# Designing a nanobody against an Ig-like domain-containing protein

The target was an Ig-like domain-containing protein from Clupeocephala.

Target sequence: MLEVSNSSPTLTVLPPSSEELSSTTTATLTCLANKGFPSDWTMSWKVDGTSKKQEASPGVQEKDGLYSWSSTLTLTAQEWTKAGEVTCEAQQESQTPVTKTLRRADCSG

Starting nanobody (numbered sequentially, not by an antibody scheme): QVQLVESGGGLVQAEGSLRLSCLVSGDLGGAYVLGWYRQAPGKQREFVARIYQNGKIRYADSVRGRFTISKDNSKKTLYLQMGSLQPEDTAVYYCRLESNYSYWGQGTQVTVSS

Computed backbone of the complex, before any changes:
């Protein structure tokens, strides 16, 4: 486990919790990007194809030499209710991004 | 164990040039990326340029066209040729080797006077 290879991160998108949706006016989505290398991957969000800027954590180099990142997107509950798809992207410069799309219709709740 | 030692910093007038060097010692396995970063007083360390193992090069927008990164594998040395220097380029410049672990040099000071 002393060597690393170039690797595109794997994305996981977490929807807003039922508790947040029922008790607040916000909807927070979280994207986790894991197992990427090198450090120069960037994260971004799209809601129904429209780019959204949110802050992402700096990459953290894990014990295996690969990096992880996280990013959150906060929508109003109203925006979330109207959303069809929310997409997290990770991209290295001009290469085709890796993406993970969450469709609100698939979220029971 | 990998070690990085920067040199070549100094005081230079605006529009001047400097070349930084980074001697890389130790054994490398797997993928790696070499690069230059800089940190101005009171600011966060920022990316300047990197060169990938396959020779591909990337620059920060603020230095594109003025700086050139290169490496000499036989000398195990990474270079940063800096031209058209401006006072805003004043910073401590760091060499980085990114592999299974991230290695940093001690830094070399570049001061650009107006």
């Amino acid at each position: 486990m002393l060597e690393v290879s170039n690797s595109s991160p794997t994305l996981t998108v977490l929807p807003p919790s039922s508790e947040e949706l029922s008790s607040t006016t916000t909807a927070t989505l979280t994207c986790l990007a894991n197992k990427g290398f090198p450090s120069d991957w960037t994260m971004s969000w799209k809601v129904d194809g429209t780019s959204k800027k949110q802050e992402a954590s700096p990459g953290v180099q894990e014990k295996d030499g690969l990096y992880s990142w996280s990013s959150t997107l906060t929508l109003t509950a109203q925006e979330w209710t109207k959303a069809g798809e929310v997409t997290c992207e990770a991209q290295q410069e001009s290469q085709t991004p890796v993406t993970k799309t969450l469709r609100r219709a698939d979220c029971s709740g | 164990q990998v070690q990085l030692v920067e040199s070549g910093g100094g005081l230079v007038q605006a529009e001047g040039s400097l070349r930084l060097s980074c001697l890389v010692s130790g054994d490398l396995g797997g993928a790696y990326v070499l690069g230059w970063y800089r940190q101005a007083p009171g600011k966060q360390r920022e990316f300047v340029a990197r060169i990938y193992q396959n020779g591909k090069i990337r620059y920060a927008d603020s230095v594109r066209g003025r700086f050139t990164i290169s490496k000499d594998n036989s000398k195990k040395t990474l270079y940063l040729q800096m031209g058209s220097l401006q006072p805003e380029d004043t910073a401590v410049y760091y060499c980085r080797l990114e592999s299974n672990y991230s290695y940093w040099g001690q830094g070399t000071q570049v001061t650009v006077s107006s």

All structures and effects on binding are a prediction model's estimates, presumably sensible but never measured.

## CDR1, CDR2 and the target's Asp40

The first mutant changed the binder's tyrosine 52 and arginine 58 to threonine, which was predicted to weaken binding relative to the starting design, the initial reference. Tyr52 had hydrogen-bonded to the target's Asp40, and Arg58 had formed a salt bridge with it. Thr52 made no lasting contact, while Thr58 hydrogen-bonded to the target's Glu93. That new bond apparently could not make up for taking two partners from the Asp40 carboxylate.

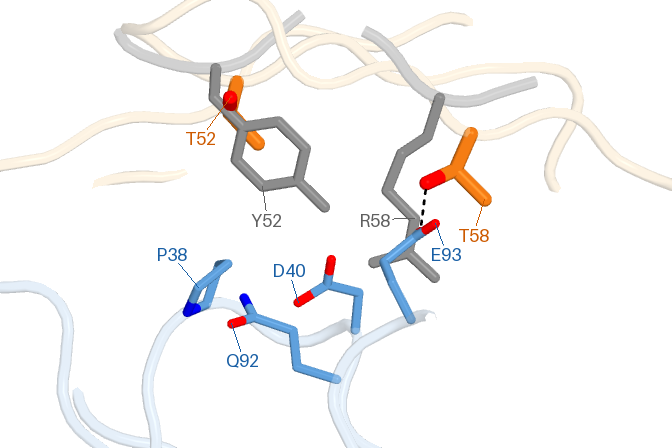
Tyrosine 52 and arginine 58 to threonine, with old side chains in gray, new ones in orange and target residues, including Asp40 and Glu93, in blue. Dashes in these pictures mark polar contacts in a single prediction; the text goes by what most predictions agree on, which may be fewer bonds.

Glycine 30 to leucine with tyrosine 52 to asparagine was a predicted loss. Leu30 reached the target's Met1, and Asn52 bonded to its Ser5 instead of Asp40. The nanobody also shifted, losing the backbone hydrogen bond from its Ala31 to the target's Val4 and bringing its Asp61 close to the target's Glu93, where the two negative charges may have repelled each other.

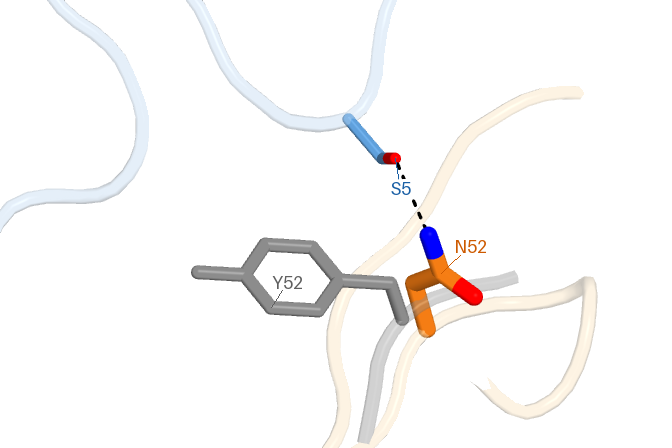
Tyrosine 52 to asparagine beside the target's Ser5, with the old binder overlaid on the new pose.

Changing glycine 30 to arginine and arginine 50 to leucine was predicted to be severely damaging. The binder's Gly30 had only grazed the target, but Arg50 had formed a salt bridge with the target's Asp40, which leucine cannot do. Losing that charge pair is a plausible cause, though no reliable complex emerged to show the new contacts.

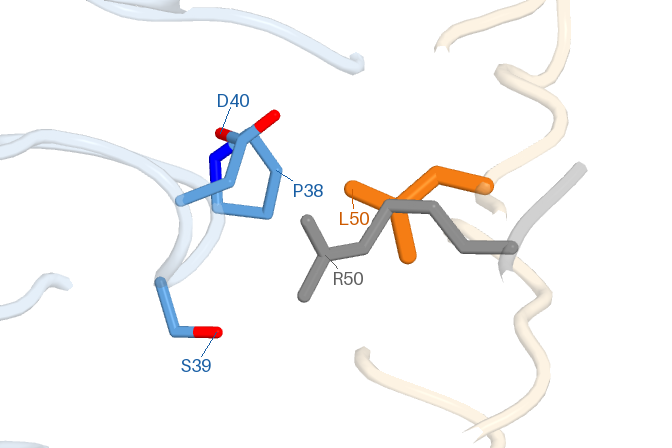
Arginine 50 to leucine near the target's Pro38, Ser39 and Asp40.

Alanine 31 to arginine plus tyrosine 52 to phenylalanine was predicted to be harmful. Arg31 still lay against the target's Ser5 and Phe37 and reached its Leu66, but the backbone bond to Val4 disappeared. Phe52, lacking the hydroxyl that had bonded to the target's Asp40, rested on Pro38 instead. The binder's Arg96 also lost its bond to the target's Tyr67, so the added packing seems to have been a poor trade for hydrogen bonds.

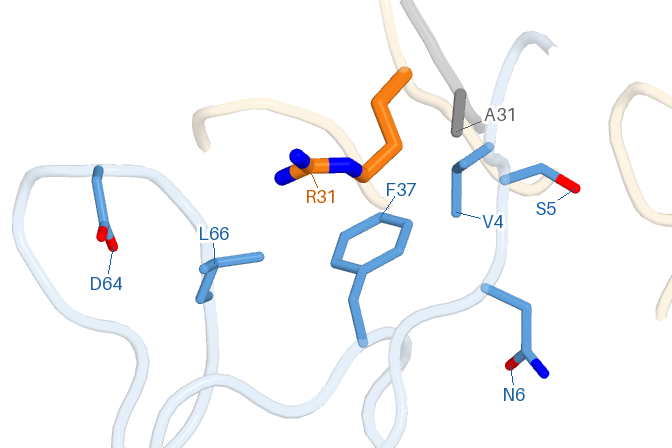
Alanine 31 to arginine among the target's Val4, Ser5, Phe37 and Leu66.

## CDR3 and its neighbouring loops

The next mutant took lysine 56 to valine and asparagine 100 to tyrosine, for a large predicted loss. The binder's Lys56 had been just within reach of the target's Glu93 and Gln95, while Asn100 had hydrogen-bonded to the backbone of the target's Leu2. The mutant could not be placed with confidence, leaving it unclear whether the lost charge, the larger ring or both were responsible.

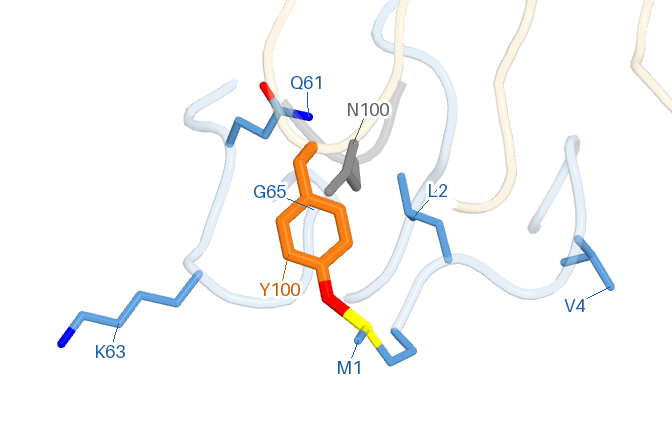
Asparagine 100 to tyrosine near the target's Leu2, Gln61, Lys63 and Gly65.

Glycine 29 to valine with glutamate 98 to isoleucine was predicted to weaken binding sharply. The binder's Gly29 was peripheral, but Glu98 had nestled against the target's Phe37, Pro38, Ser39 and Tyr67, hydrogen-bonding to Tyr67 and to both the backbone and side chain of Ser39. An isoleucine side chain can accept none of these bonds, which may be why no dependable binding position was found.

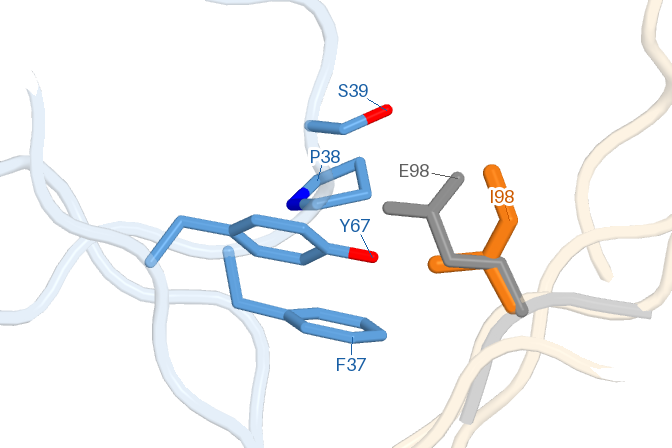
Glutamate 98 to isoleucine, overlaid on the earlier pose, with the target's Phe37, Pro38, Ser39 and Tyr67.

Pairing alanine 31 to arginine with tyrosine 52 to threonine was predicted to be damaging. In a shifted complex, Arg31 bonded to the backbone of the target's Asp64 and Thr52 to its Ser5, replacing the bonds to Val4 and Asp40. The binder's Glu98 also lost packing against the target's Ser39 and Tyr67, suggesting that the new contacts came at the expense of the fit in CDR3.

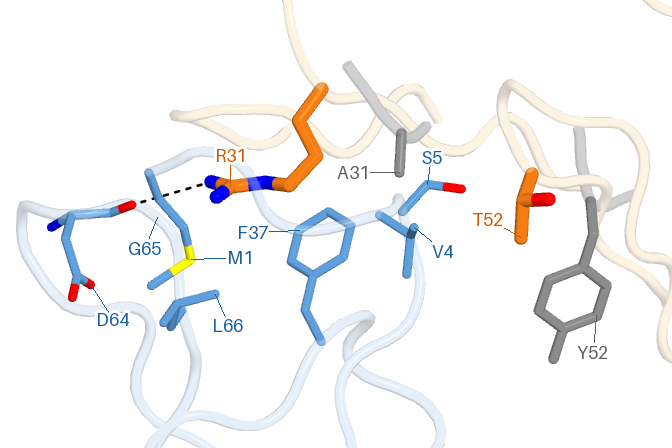
Alanine 31 to arginine and tyrosine 52 to threonine, with the target's Val4, Ser5, Phe37 and Asp64.

Tyrosine 52 to phenylalanine and tyrosine 101 to arginine together brought a heavy predicted loss. Phenylalanine removed the hydroxyl that had bonded to the target's Asp40, whereas the binder's Tyr101 had merely brushed the target's Gln61. The ring at 101 might have helped support CDR3, but without a trustworthy structure, the contacts did not explain the size of the loss.

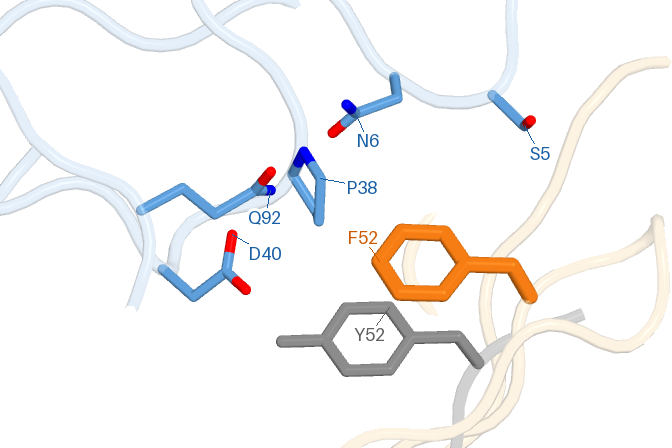
Tyrosine 52 to phenylalanine near the target's Pro38, Asp40 and Gln92.

Mutating serine 99 and serine 102 to tyrosine was predicted to be very harmful. Both binder serines had hydrogen-bonded through their backbones to the target's Gln61, and the Ser102 side chain had also bonded to Gln61 and Tyr67. The mutant had no convincing placement, perhaps because two bulky rings could not fit where the loop ran so close to the target.

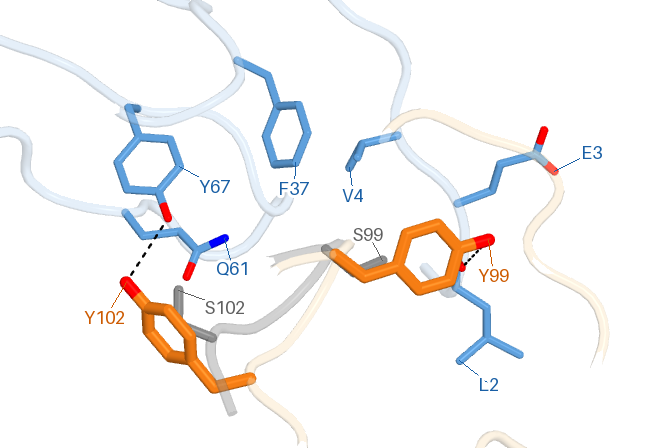
Serine 99 and serine 102 to tyrosine, with the target's Phe37, Gln61 and Tyr67.

Arginine 58 to lysine with asparagine 100 to tyrosine was predicted to strengthen binding, and this mutant became the reference. Where Asn100 had engaged only the target's Leu2, Tyr100 lay against Leu2, Glu3, Asp64 and Gly65. Its hydroxyl bonded to the backbone of the target's Lys63, and its own backbone bonded to Gln61. Lys58 gave up the salt bridge to the target's Asp40, but the binder's Tyr52 gained a bond to the target's Glu93, and Tyr101 settled against the target's Leu2.

The broad contact of the new ring is the likeliest source of the gain, although neither mutation was tried alone. Since Tyr100 had also appeared in the unfavorable Val56 mutant, the accompanying mutation evidently mattered.

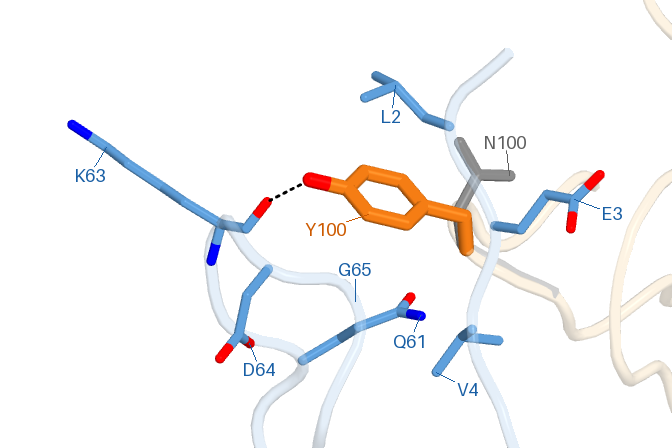
Asparagine 100 to tyrosine among the target's Leu2, Glu3, Gln61, Lys63, Asp64 and Gly65.

## Contacts around the target's Val4 and Phe37 to Asp40

On the new reference, carrying Lys58 and Tyr100, arginine 50 to tyrosine plus tyrosine 101 to aspartate was predicted to be highly damaging. No reliable complex was obtained. The first mutation removed the remaining salt bridge to the target's Asp40, and the second put a carboxylate where a ring had touched the target's hydrophobic Leu2. Both made the binder more negative, probably a poor match for this acidic site.

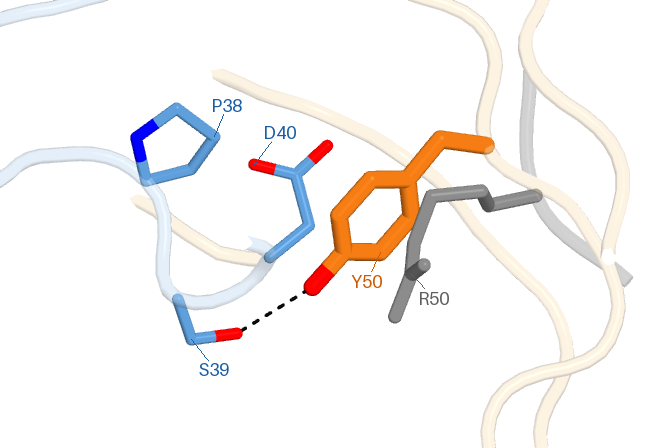
Arginine 50 to tyrosine beside the target's Pro38, Ser39 and Asp40.

Alanine 31 to arginine and tyrosine 52 to phenylalanine then came up again, this time as a large predicted loss. The binding position became uncertain, but earlier this pair had broken the bonds to the target's Val4 and Asp40. The binder's Tyr52 now bonded to both Asp40 and Glu93 on the target, so with the binder's Arg58 gone, its hydroxyl may have mattered more.

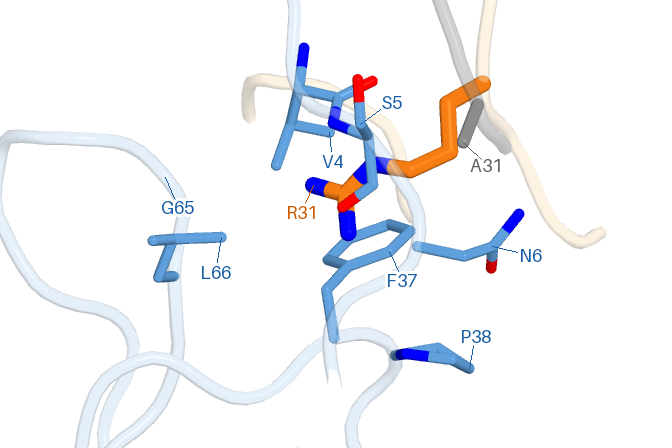
Alanine 31 to arginine, overlaid on the earlier pose, near the target's Val4, Ser5 and Phe37.

Glycine 30 to threonine with alanine 31 to proline was predicted to weaken binding greatly. The binder's Ala31 had made a backbone hydrogen bond with the target's Val4 and fitted against Ser5 and Phe37. Proline lacks a backbone NH, and replacing glycine further restricts the shapes a loop can adopt. CDR1 may therefore have been distorted, though the modelled complex was too uncertain to tell.

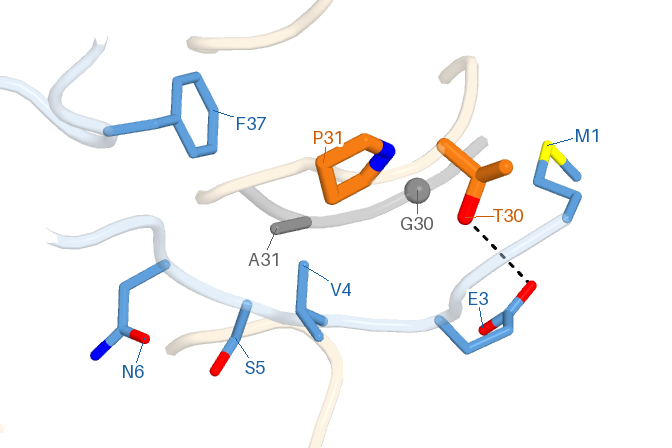
Glycine 30 to threonine and alanine 31 to proline, with the target's Glu3, Val4, Ser5 and Phe37.

Changing valine 33 to isoleucine and glutamate 98 to tyrosine produced a steep predicted loss, with no credible placement. The binder's Val33 had rested on the target's Pro38, where an extra carbon might cause crowding. Tyrosine at 98 probably could not reproduce the carboxylate's several bonds to the target's Ser39 and Tyr67, a reading that also fits the earlier Ile98 mutant.

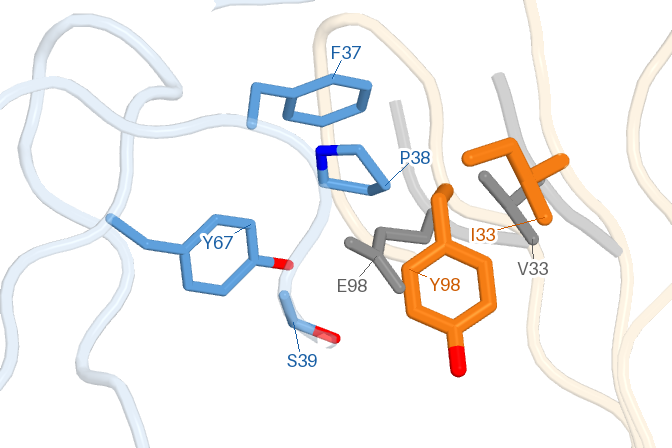
Valine 33 to isoleucine and glutamate 98 to tyrosine, overlaid on the earlier pose, with the target's Pro38, Ser39 and Tyr67.

Alanine 31 to arginine with tyrosine 52 to threonine, repeated on this reference, was predicted to be severely harmful. The original residues had supplied hydrogen bonds to the target's Val4, Asp40 and Glu93, and their replacements yielded no dependable contacts to inspect. Threonine has a hydroxyl but is presumably too short to stand in for tyrosine. Arg31 always came with a mutation at 52, so its own share of the loss remained unknown.

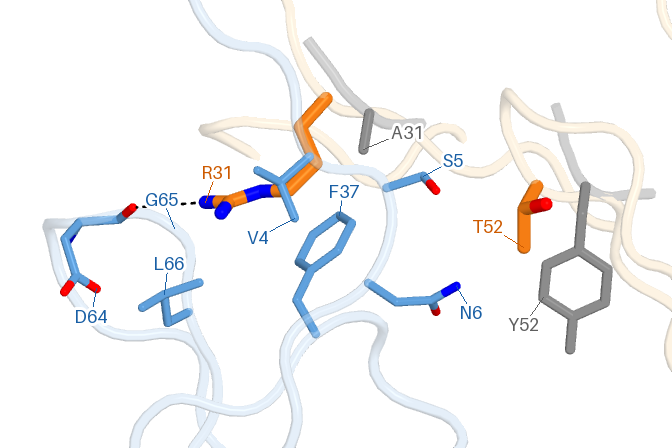
Alanine 31 to arginine and tyrosine 52 to threonine near the target's Val4, Ser5, Phe37 and Asp64.

## The loops facing the target's N-terminus

Valine 33 to isoleucine plus tyrosine 100 to serine was a major predicted loss. Serine is too small to span the target's Leu2 and its Lys63 to Gly65 loop as the ring had, and the nanobody could no longer be positioned reliably. The binder's Ile33 may have contributed by disturbing the contact with the target's Pro38, since both mutants containing it fared badly.

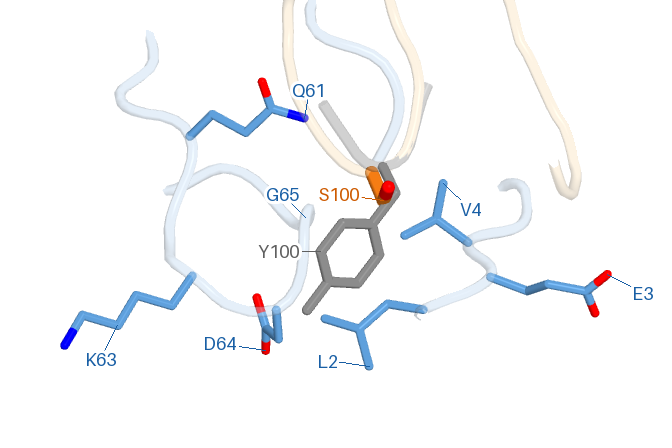
Tyrosine 100 to serine among the target's Leu2, Glu3, Lys63, Asp64 and Gly65.

Aspartate 27 to alanine with leucine 28 to phenylalanine was predicted to be advantageous, and both mutations joined the reference. These binder positions only skimmed the target's Met1 before and after, so direct contacts did not explain the gain. Removing a negative charge near an acidic surface, or steadying the shape of CDR1, are possible reasons.

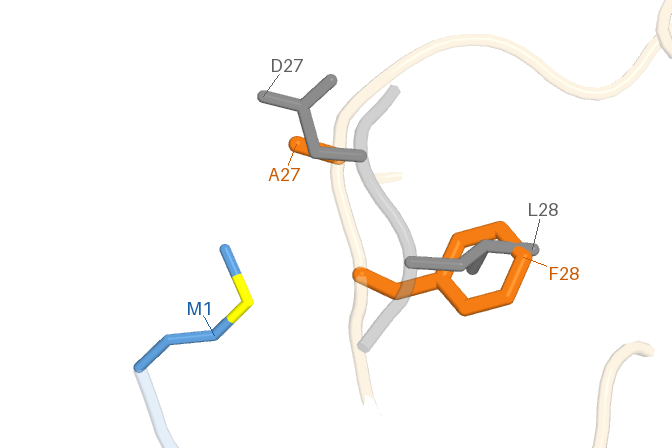
Aspartate 27 to alanine and leucine 28 to phenylalanine beside the target's Met1.

Against that reference, serine 99 to asparagine with tyrosine 100 to phenylalanine was predicted to be harmful. Both positions kept their backbone bonds to the target's Gln61, and Phe100 retained the ring's packing. It also touched the target's Lys63 but could no longer hydrogen-bond to that backbone. This suggests a useful role for the tyrosine hydroxyl, although a cost from Asn99 could not be excluded.

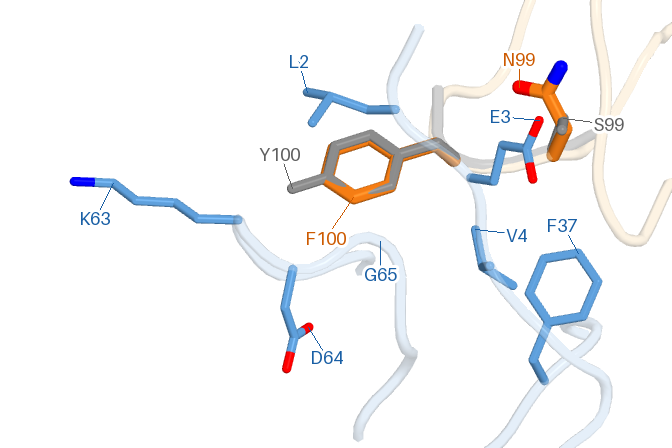
Serine 99 to asparagine and tyrosine 100 to phenylalanine, with the target's Leu2, Val4, Lys63 and Gly65.

## The whole interface

The best design carried aspartate 27 to alanine, leucine 28 to phenylalanine, arginine 58 to lysine and asparagine 100 to tyrosine. It was a large predicted gain over the start, with a confidently modelled interface.

Final sequence: QVQLVESGGGLVQAEGSLRLSCLVSGAFGGAYVLGWYRQAPGKQREFVARIYQNGKIKYADSVRGRFTISKDNSKKTLYLQMGSLQPEDTAVYYCRLESYYSYWGQGTQVTVSS

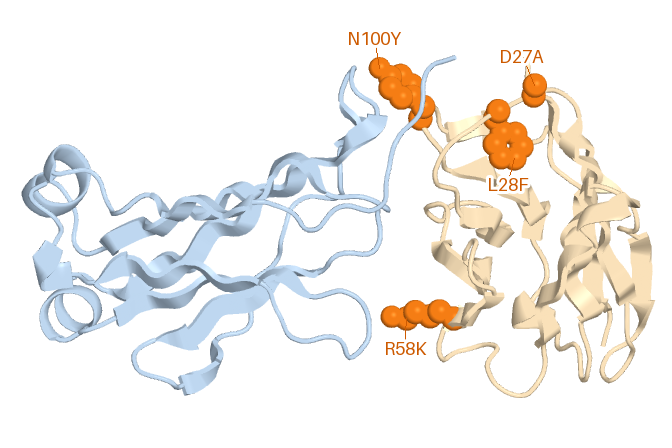
The whole final complex, with the target in pale blue, the binder in pale orange and side chains that differ from the start as orange spheres.

In CDR3, the predictions favor a carboxylate at 98 to bond with the target's Ser39 and Tyr67, and a tyrosine at 100 to bridge the target's N-terminal segment and its Lys63 to Gly65 loop. They also favor small serines at 99 and 102, where the binder's backbone meets the target's Gln61.

In CDR2, they favor a positive Arg50 and a long hydrogen-bonding Tyr52 facing the target's Asp40. The second salt bridge, from binder position 58, was dispensable, at least alongside Tyr100. In CDR1, they favor compact side chains, with Ala31 against the target's Val4, Ser5 and Phe37, and Val33 on its Pro38. The binder's Ala27 and Phe28 were favored as a pair, for unclear reasons.

Because every mutation came with a partner, these preferences are inferences. On that basis, the predictions argue against removing the binder's charges at 50 and 98, dropping the tyrosines at 52 and 100, putting a charge at 101, placing proline at 31, or adding bulk at 29 to 31, 33, 99 and 102.